Researcher: What surface does this antibody Fv cover on our target, an alpha/beta hydrolase from Fulvivirga? Here are the sequences, numbered sequentially along each chain.

Target: MTIYGIPGLGADKRVFQYLSLDITPILWLPPKRKETLESYVKRLIAQIDQNKPFILLGVSFGGMVAIEMNKLITPEKTIIISSAATQYELPGIIKLVRKPIVQHVIKILLVKPPPFLANYLFGISTVKGKQLLKSIIRDTDINFLKWAIQQIICWKNVDIPKNLIRIHGDHDKLLRLQKDIKYHAIIKRGGHLTVVEQALEVEHHVRKYL

Starting Fv: VH: EVQLVQSGAEVKKPGASVKVSCKASGYTFTNKNIYWVRQAPGQGLEWIGEIDTDSGKTNFNEKFKSRATLTVDTSTSTAYLELSSLRSEDTAVYYCARGFALDYWGQGTLVTVSS VL: DIQMTQSPSSLSASVGDRVTITCKASQNIGNQLAWFQQKPGKAPKGLIYSASYLRSGVPSRFSGSGSGTDFTLTISSLQPEDFATYYCQQYTDFGLTFGQGTKVEIK

Predicted complex (target, then binder):
Amino acid sequence: MTIYGIPGLGADKRVFQYLSLDITPILWLPPKRKETLESYVKRLIAQIDQNKPFILLGVSFGGMVAIEMNKLITPEKTIIISSAATQYELPGIIKLVRKPIVQHVIKILLVKPPPFLANYLFGISTVKGKQLLKSIIRDTDINFLKWAIQQIICWKNVDIPKNLIRIHGDHDKLLRLQKDIKYHAIIKRGGHLTVVEQALEVEHHVRKYL
Amino acid sequence: EVQLVQSGAEVKKPGASVKVSCKASGYTFTNKNIYWVRQAPGQGLEWIGEIDTDSGKTNFNEKFKSRATLTVDTSTSTAYLELSSLRSEDTAVYYCARGFALDYWGQGTLVTVSS
Amino acid sequence: DIQMTQSPSSLSASVGDRVTITCKASQNIGNQLAWFQQKPGKAPKGLIYSASYLRSGVPSRFSGSGSGTDFTLTISSLQPEDFATYYCQQYTDFGLTFGQGTKVEIK
């Protein structure tokens, strides 16, 4: 059964490299001007062979994309790691982003975040994780990043797909663990990139649902 | 089925170089790092280094950094270890392994260094 | 460098015995520890990862425990095929290190 991996915001297949599972990565496409998330997801689905059973595995923004894909295609399972299924699971700071001062701060972070801040927010502490995150930030397309952040801010989804599996770190500083959500696995000391820093522990829980 | 198949045994003189191959199959080669480990006769396991099979970036045990070279050929799904300036204490079985917790191992390649 | 120290270096045991091998890390490695079995002339075989998770196909008589700096591999009832050398290995970051090994011999 094919596992399609949808990486996080500005990331690529490299976020899956410490998993022993063979992940078929979904490659980000350049967004069209003012493209909706729905239209973008329809274009991404072309990379999925729907003639065979498949699993979606999404990290962060990639998890949100996997949730949207469920409106159009039928995976055997949807596994989201360090992610959200509905708009209500996004941090309250989303409301603050509409203010001009906060938008200015976001533009600064989009250009080049300080390495120590990026490592702290993403829960990265190892040398290999720091090098990986640095490379991802360096290689990120700024236009894609701006478009994707806007889609997160404007995300209105309330539908939770059937067969959703939630794996989340209890130290995630970007998407905090929420008491009213039932997670299938909680990774102790796991941050936002727990799929990198605690890869084999995450994989152990993923394998339960394959 | 994941497999790592290594090249055959080698006999070398001190000062020579050896190049050991490790051909991977059963998975997407560029998705997992390859690690190199050696074991001298009657001794334990010693990490030599690792290579990111996608980028070609390497990390080495400081002991080997000046003499070891790790490369990959993604078109043949093959990793290589080259060890130069061989000494008699480099006599060992050399293993390749996949993933940082070493979930799959090659069969080993005996390198004998004798004068 | 994170040093891994195994104890004992060797032991003799009979079929059916409970065998315990310990591994101590020179610094906190969380649960990022694996155990390997190696028989003469063979490559090592992974038994356990993340300190306590059995790899697929490993018999349930093998178990691992511990976190931080102190770890234990236990074989609950030793079988003839379990006479081998066992290694612990940490994988917290770049620079993998192994314990020196524990040889389990037939009494």

Modeller: The heavy chain lies along the target's helix and loop from K13 to I23. The light chain covers T126 to Q131 and the helix carrying L200, E201 and H204. All structures and binding outcomes here are computer predictions, with nothing measured.

Researcher: Does heavy-chain F100->A cost us anything in binding?

Modeller: No, it gains predicted binding. This CDR-H3 ring rests against target Y18, A199 and L200, whereas alanine only grazes K128. Heavy-chain N33 gains a hydrogen bond to target Q17, so removing bulk may let neighbouring loops settle better. This candidate becomes the parent sequence.

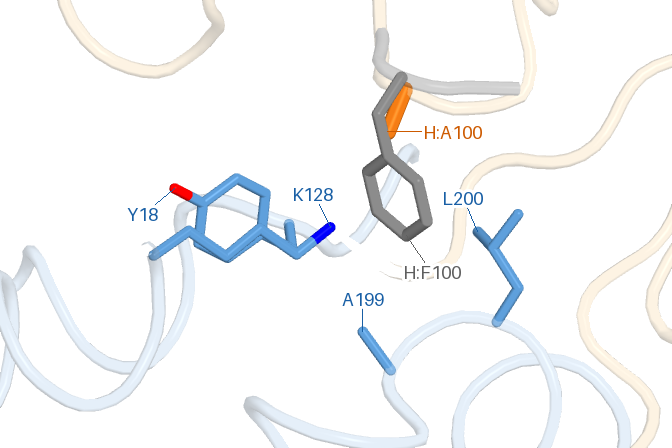
Heavy-chain F100->A near target Y18, K128, A199 and L200, with the old side chain gray, the new one orange and target residues blue. These views use one predicted model apiece and draw its polar contacts as dashes; the text counts only contacts that most of the models share.

Researcher: Say whether light-chain F94->Y raises binding.

Modeller: It doesn't; it lowers predicted binding. Both rings, in CDR-L3, lie against target V127 and K128. Tyrosine trades packing on Q131 for a hydrogen bond to it, but heavy-chain N33 loses its bond to target Q17. Accommodating the hydroxyl may shift the fit.

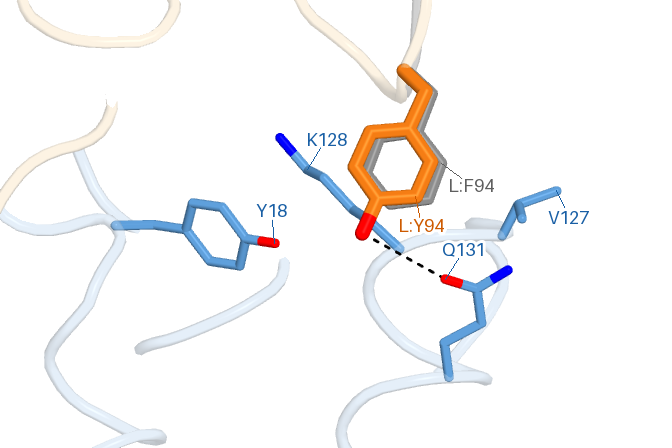
Light-chain F94->Y with target Y18, V127, K128 and Q131.

Researcher: What does heavy-chain A101->F do to the strength of the complex?

Modeller: It weakens it greatly in the prediction. The CDR-H3 alanine just brushes target L200, and with phenylalanine no reliable binding arrangement emerges. There is probably too little room for a ring.

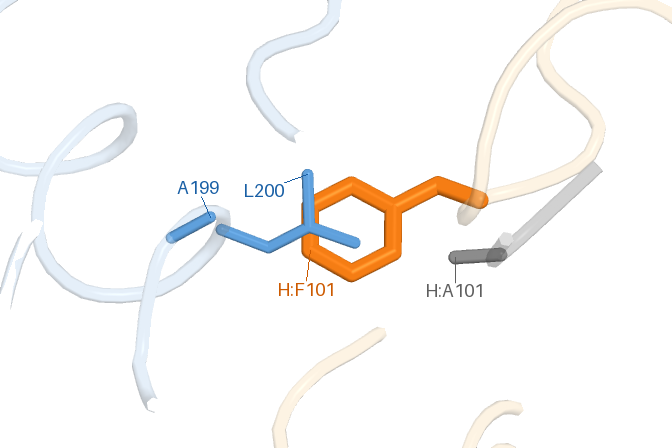
Heavy-chain A101->F overlaid on the parent's pose, beside target A199 and L200.

Researcher: What consequence does light-chain Y91->K have for binding?

Modeller: Predicted binding becomes much weaker. The CDR-L3 tyrosine sits against target L200, while the lysine candidate cannot be placed with confidence. A flexible, charged chain is presumably a poor substitute for a broad ring against leucine.

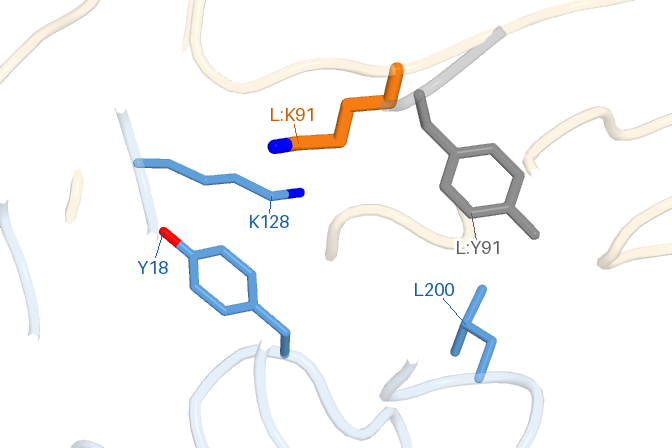
Light-chain Y91->K overlaid on the parent's pose, with target Y18, K128 and L200.

Researcher: Tighter or looser binding after light-chain F94->W?

Modeller: Far looser, as modelled. The phenylalanine's fit against target V127, K128 and Q131 gives way to an uncertain pose. Together with the tyrosine result, this suggests little tolerance for anything larger or more polar.

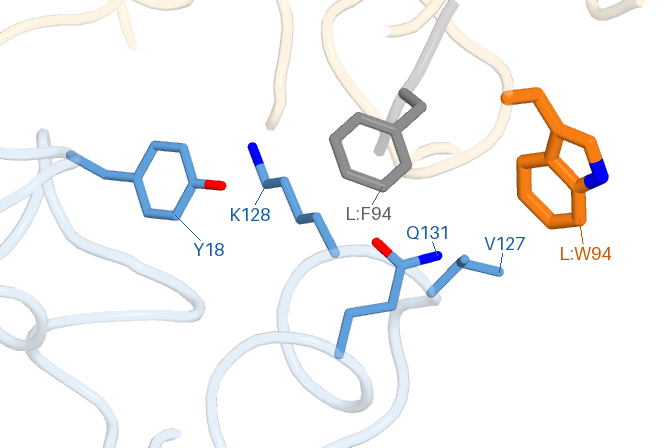
Light-chain F94->W overlaid on the parent's pose, among target Y18, V127, K128 and Q131.

Researcher: Do we pay anything in binding for heavy-chain Y27->H/N33->W?

Modeller: No, predicted binding improves greatly. Both sit in CDR-H1. Position 27 only skims target D22 either way. At 33, asparagine's bond to target Q17 gives way to tryptophan packing on Q17 and Y18 and hydrogen-bonding to Y18. Heavy-chain N31 now lies against target K13 and Q17 and bonds to the K13 backbone.

Heavy-chain K32 loses packing on target L19 and S20, and light-chain Q32 loses its bond to the target E197 backbone. The indole's broad face and hydrogen-bond donor plausibly help, but neither edit appears alone, so credit stays with the pair. This is the new parent sequence.

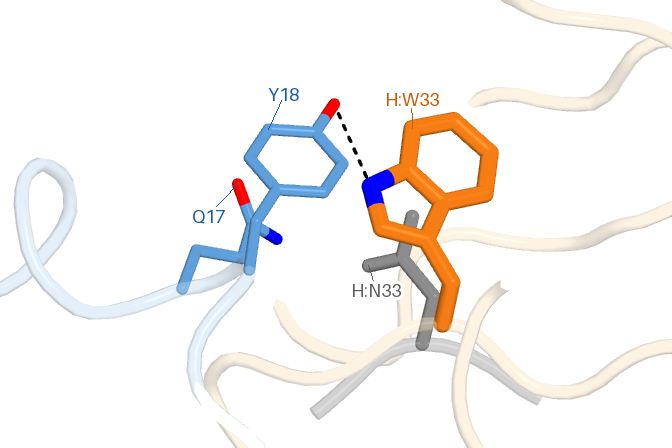
Heavy-chain N33->W beside target Q17 and Y18.

Researcher: Say whether heavy-chain N31->S improves binding.

Modeller: It doesn't; predicted binding falls. Serine gives up the bond to the target K13 backbone and makes only glancing contact with Q17 and D22, probably because it is too short. Heavy-chain W33 switches its hydrogen bond from target Y18 to Q17, and heavy-chain D52 loses its bond to Q17. Added contacts with target S20 don't compensate.

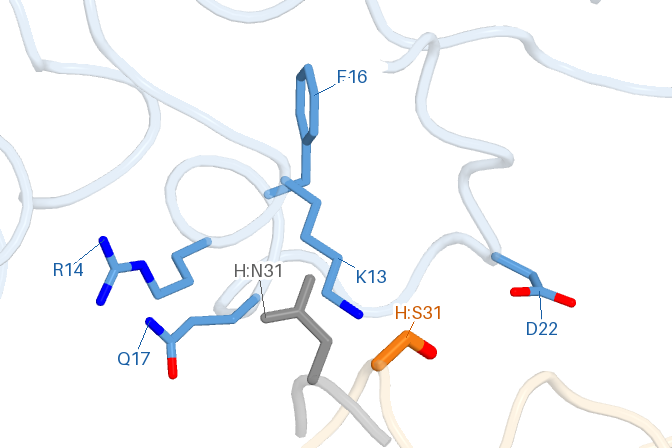
Heavy-chain N31->S with target K13, R14, F16, Q17 and D22.

Researcher: What does heavy-chain D52->K/light-chain Y53->S do to the complex's strength?

Modeller: It is predicted to weaken it sharply, leaving no dependable pose. In the parent sequence, the CDR-H2 aspartate hydrogen-bonds to target Q17, and the CDR-L2 tyrosine leans on target E201 and H204. One edit reverses a charge and the other removes a ring; either or both could be responsible.

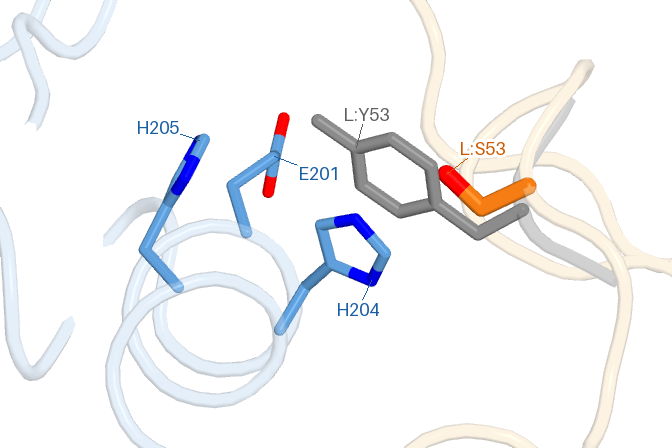
Light-chain Y53->S overlaid on the parent's pose, near target E201, H204 and H205.

Researcher: What consequence does heavy-chain R98->I have for binding?

Modeller: Binding is expected to become weaker. This CDR-H3 arginine hydrogen-bonds to the target S20 backbone, whereas isoleucine, shorter and nonpolar, keeps no consistent contact. Heavy-chain D103 also ends up near target E203, where like charges may repel.

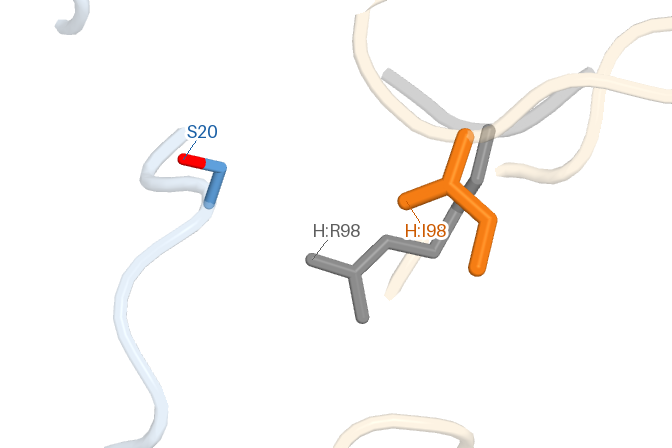
Heavy-chain R98->I beside target S20.

Researcher: Tighter or looser after light-chain T92->H?

Modeller: Neither, really, in the prediction. The CDR-L3 threonine grazes target T126 and K128, and histidine settles against T126. Light-chain Q32 regains its bond to the target E197 backbone, and the light-chain Y91 backbone bonds to target K128. These extra contacts bring no clear benefit, so the parent sequence stays.

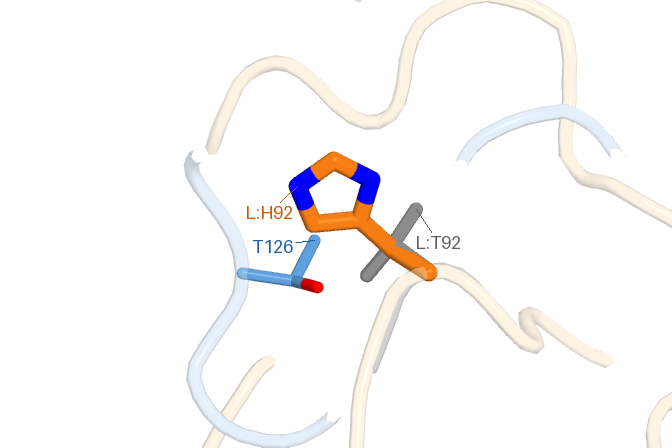
Light-chain T92->H beside target T126.

Researcher: Does heavy-chain N31->R/R98->Y cost us any binding?

Modeller: Yes, much of the predicted binding is lost, with no trustworthy pose. The edits replace the residues that bond to the target backbone at K13 and S20. Arginine also brings positive charge toward target K13 and R14, which may hurt, but the two effects can't be separated.

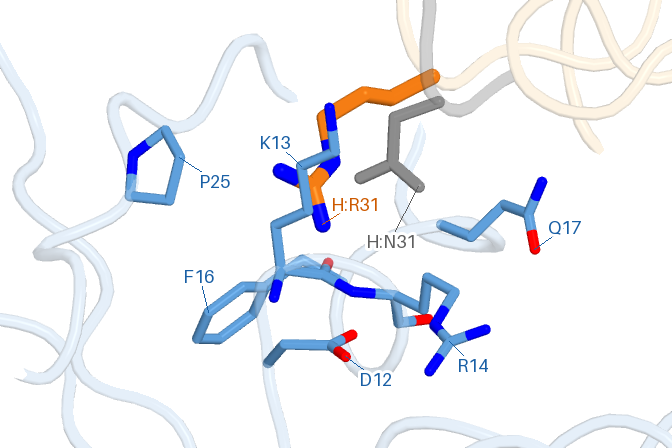
Heavy-chain N31->R overlaid on the parent's pose, with target D12, K13, R14, F16, Q17 and P25.

Researcher: Say whether heavy-chain D54->W/Y104->W raises binding.

Modeller: It doesn't; modelled binding drops. In CDR-H2, the aspartate's salt bridge to target K13 becomes tryptophan packing on K13 and R14. In CDR-H3, position 104 loses its faint contact with target S20. Target D22 gains a salt bridge from heavy-chain R98 but loses its hydrogen bond with heavy-chain T28. A basic patch may prefer the acid, though neither edit is isolated.

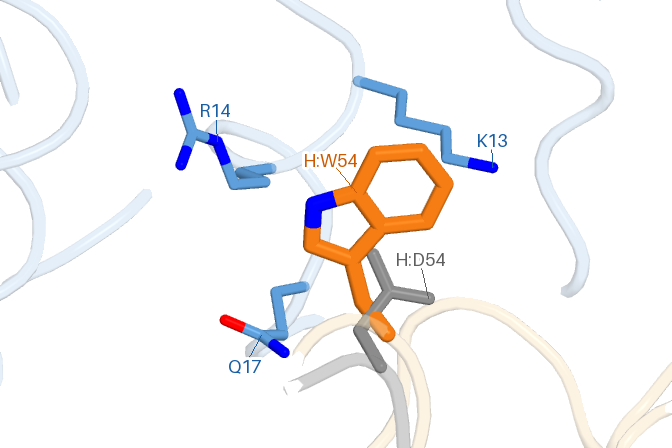
Heavy-chain D54->W with target K13, R14 and Q17.

Researcher: What does heavy-chain N31->L do to the strength of the complex?

Modeller: It weakens it greatly, by prediction. Leucine still rests on target K13 but loses the backbone bond and the packing on Q17. Heavy-chain T28 also lets go of target D22, and light-chain gains at target E197 and Q131 don't offset this. Leucine is near asparagine's size, so alongside serine it suggests that both polarity and reach matter.

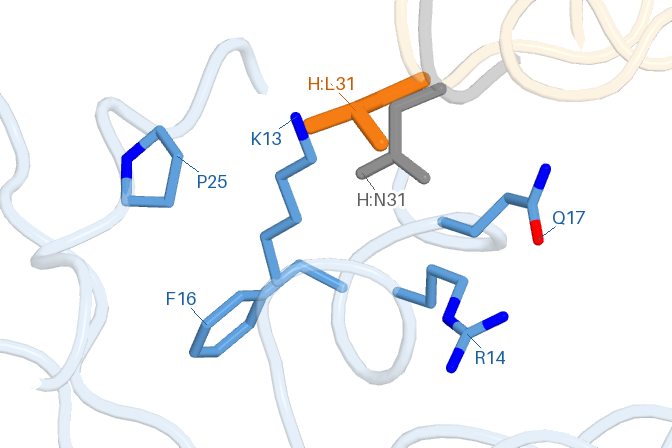
Heavy-chain N31->L with target K13, R14, F16, Q17 and P25.

Researcher: What consequence does light-chain Y91->G have for binding?

Modeller: Computed binding becomes much weaker. Glycine leaves no side chain to cover target L200, and the pose is unresolved. Since both glycine and lysine fare badly, losing the ring is a likelier common cause than charge.

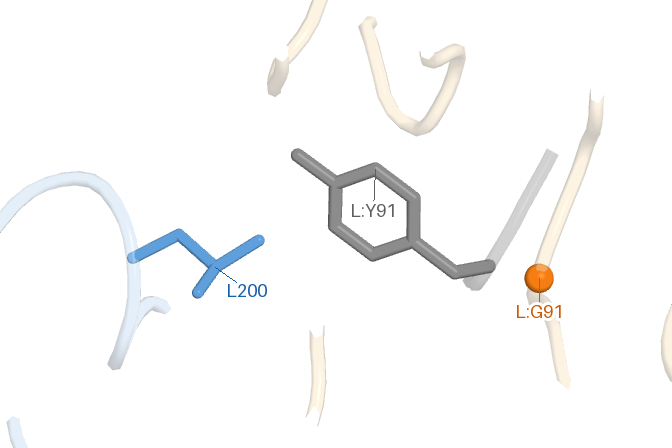
Light-chain Y91->G overlaid on the parent's pose, beside target L200.

Researcher: Tighter or looser after heavy-chain T28->I/light-chain Y91->M?

Modeller: Much looser, as predicted. In CDR-H1, isoleucine cannot keep threonine's hydrogen bond to target D22 and merely brushes D22 and I23. Methionine leaves target L200 and grazes K128. Light-chain F94 comes off target V127 and K128, and light-chain D93 loses its bond to the K128 backbone.

Heavy-chain E50 and R98 gain salt bridges to target K128 and D22 respectively, and heavy-chain A101 meets target L200, without making up the loss. This fits a need for the ring at 91, though the heavy-chain edit may contribute.

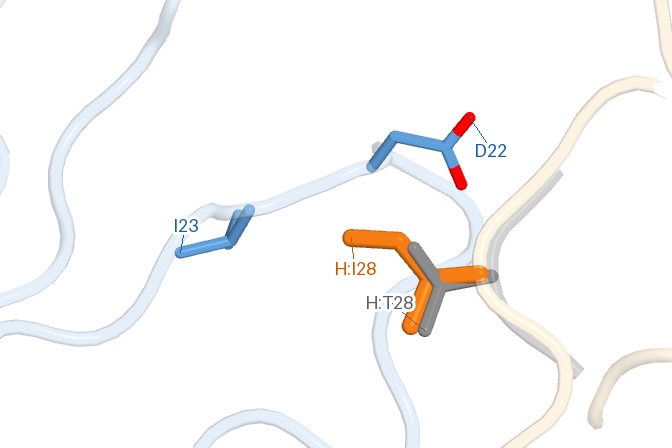
Heavy-chain T28->I beside target D22 and I23.

Researcher: Which sequence comes out best overall?

Modeller: The one carrying heavy-chain Y27->H/N33->W/F100->A. It has a confidently modelled interface and is predicted to bind far better than the start.

Final Fv: VH: EVQLVQSGAEVKKPGASVKVSCKASGHTFTNKWIYWVRQAPGQGLEWIGEIDTDSGKTNFNEKFKSRATLTVDTSTSTAYLELSSLRSEDTAVYYCARGAALDYWGQGTLVTVSS VL: DIQMTQSPSSLSASVGDRVTITCKASQNIGNQLAWFQQKPGKAPKGLIYSASYLRSGVPSRFSGSGSGTDFTLTISSLQPEDFATYYCQQYTDFGLTFGQGTKVEIK

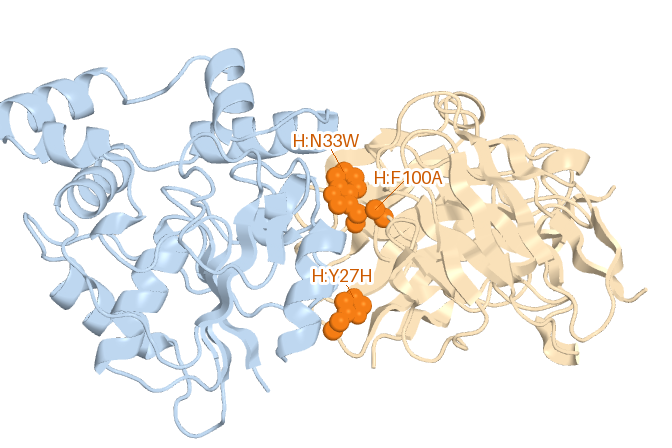
The final complex, with the target pale blue, the binder pale orange and side chains that differ from the start as orange spheres.

Researcher: What does this target want from a binder?

Modeller: Along target K13 to D22, the predictions favor well-placed polar side chains, especially heavy-chain N31 and R98 reaching the backbone at K13 and S20. The best design also pairs heavy-chain D54 with target K13, D52 with Q17 and T28 with D22, and lays W33 over Q17 and Y18. Edits at those four positions come only in pairs, so their individual roles are less certain. Heavy-chain 100 and 101 are favored small.

On the light chain, the predictions favor aromatic rings: Y91 on target L200, and F94 on V127 and K128. Light-chain Y49 and Y53 cover the target helix around H204, and D93 bonds to the target backbone at V127 and K128, though none is varied alone. Light-chain 92 tolerates threonine or histidine.

Avoid bulk at heavy-chain 100 and 101, enlarging light-chain F94, removing the ring at light-chain 91, and trading backbone hydrogen bonds for hydrophobic side chains. A new contact is no assurance of better predicted binding when established ones are lost.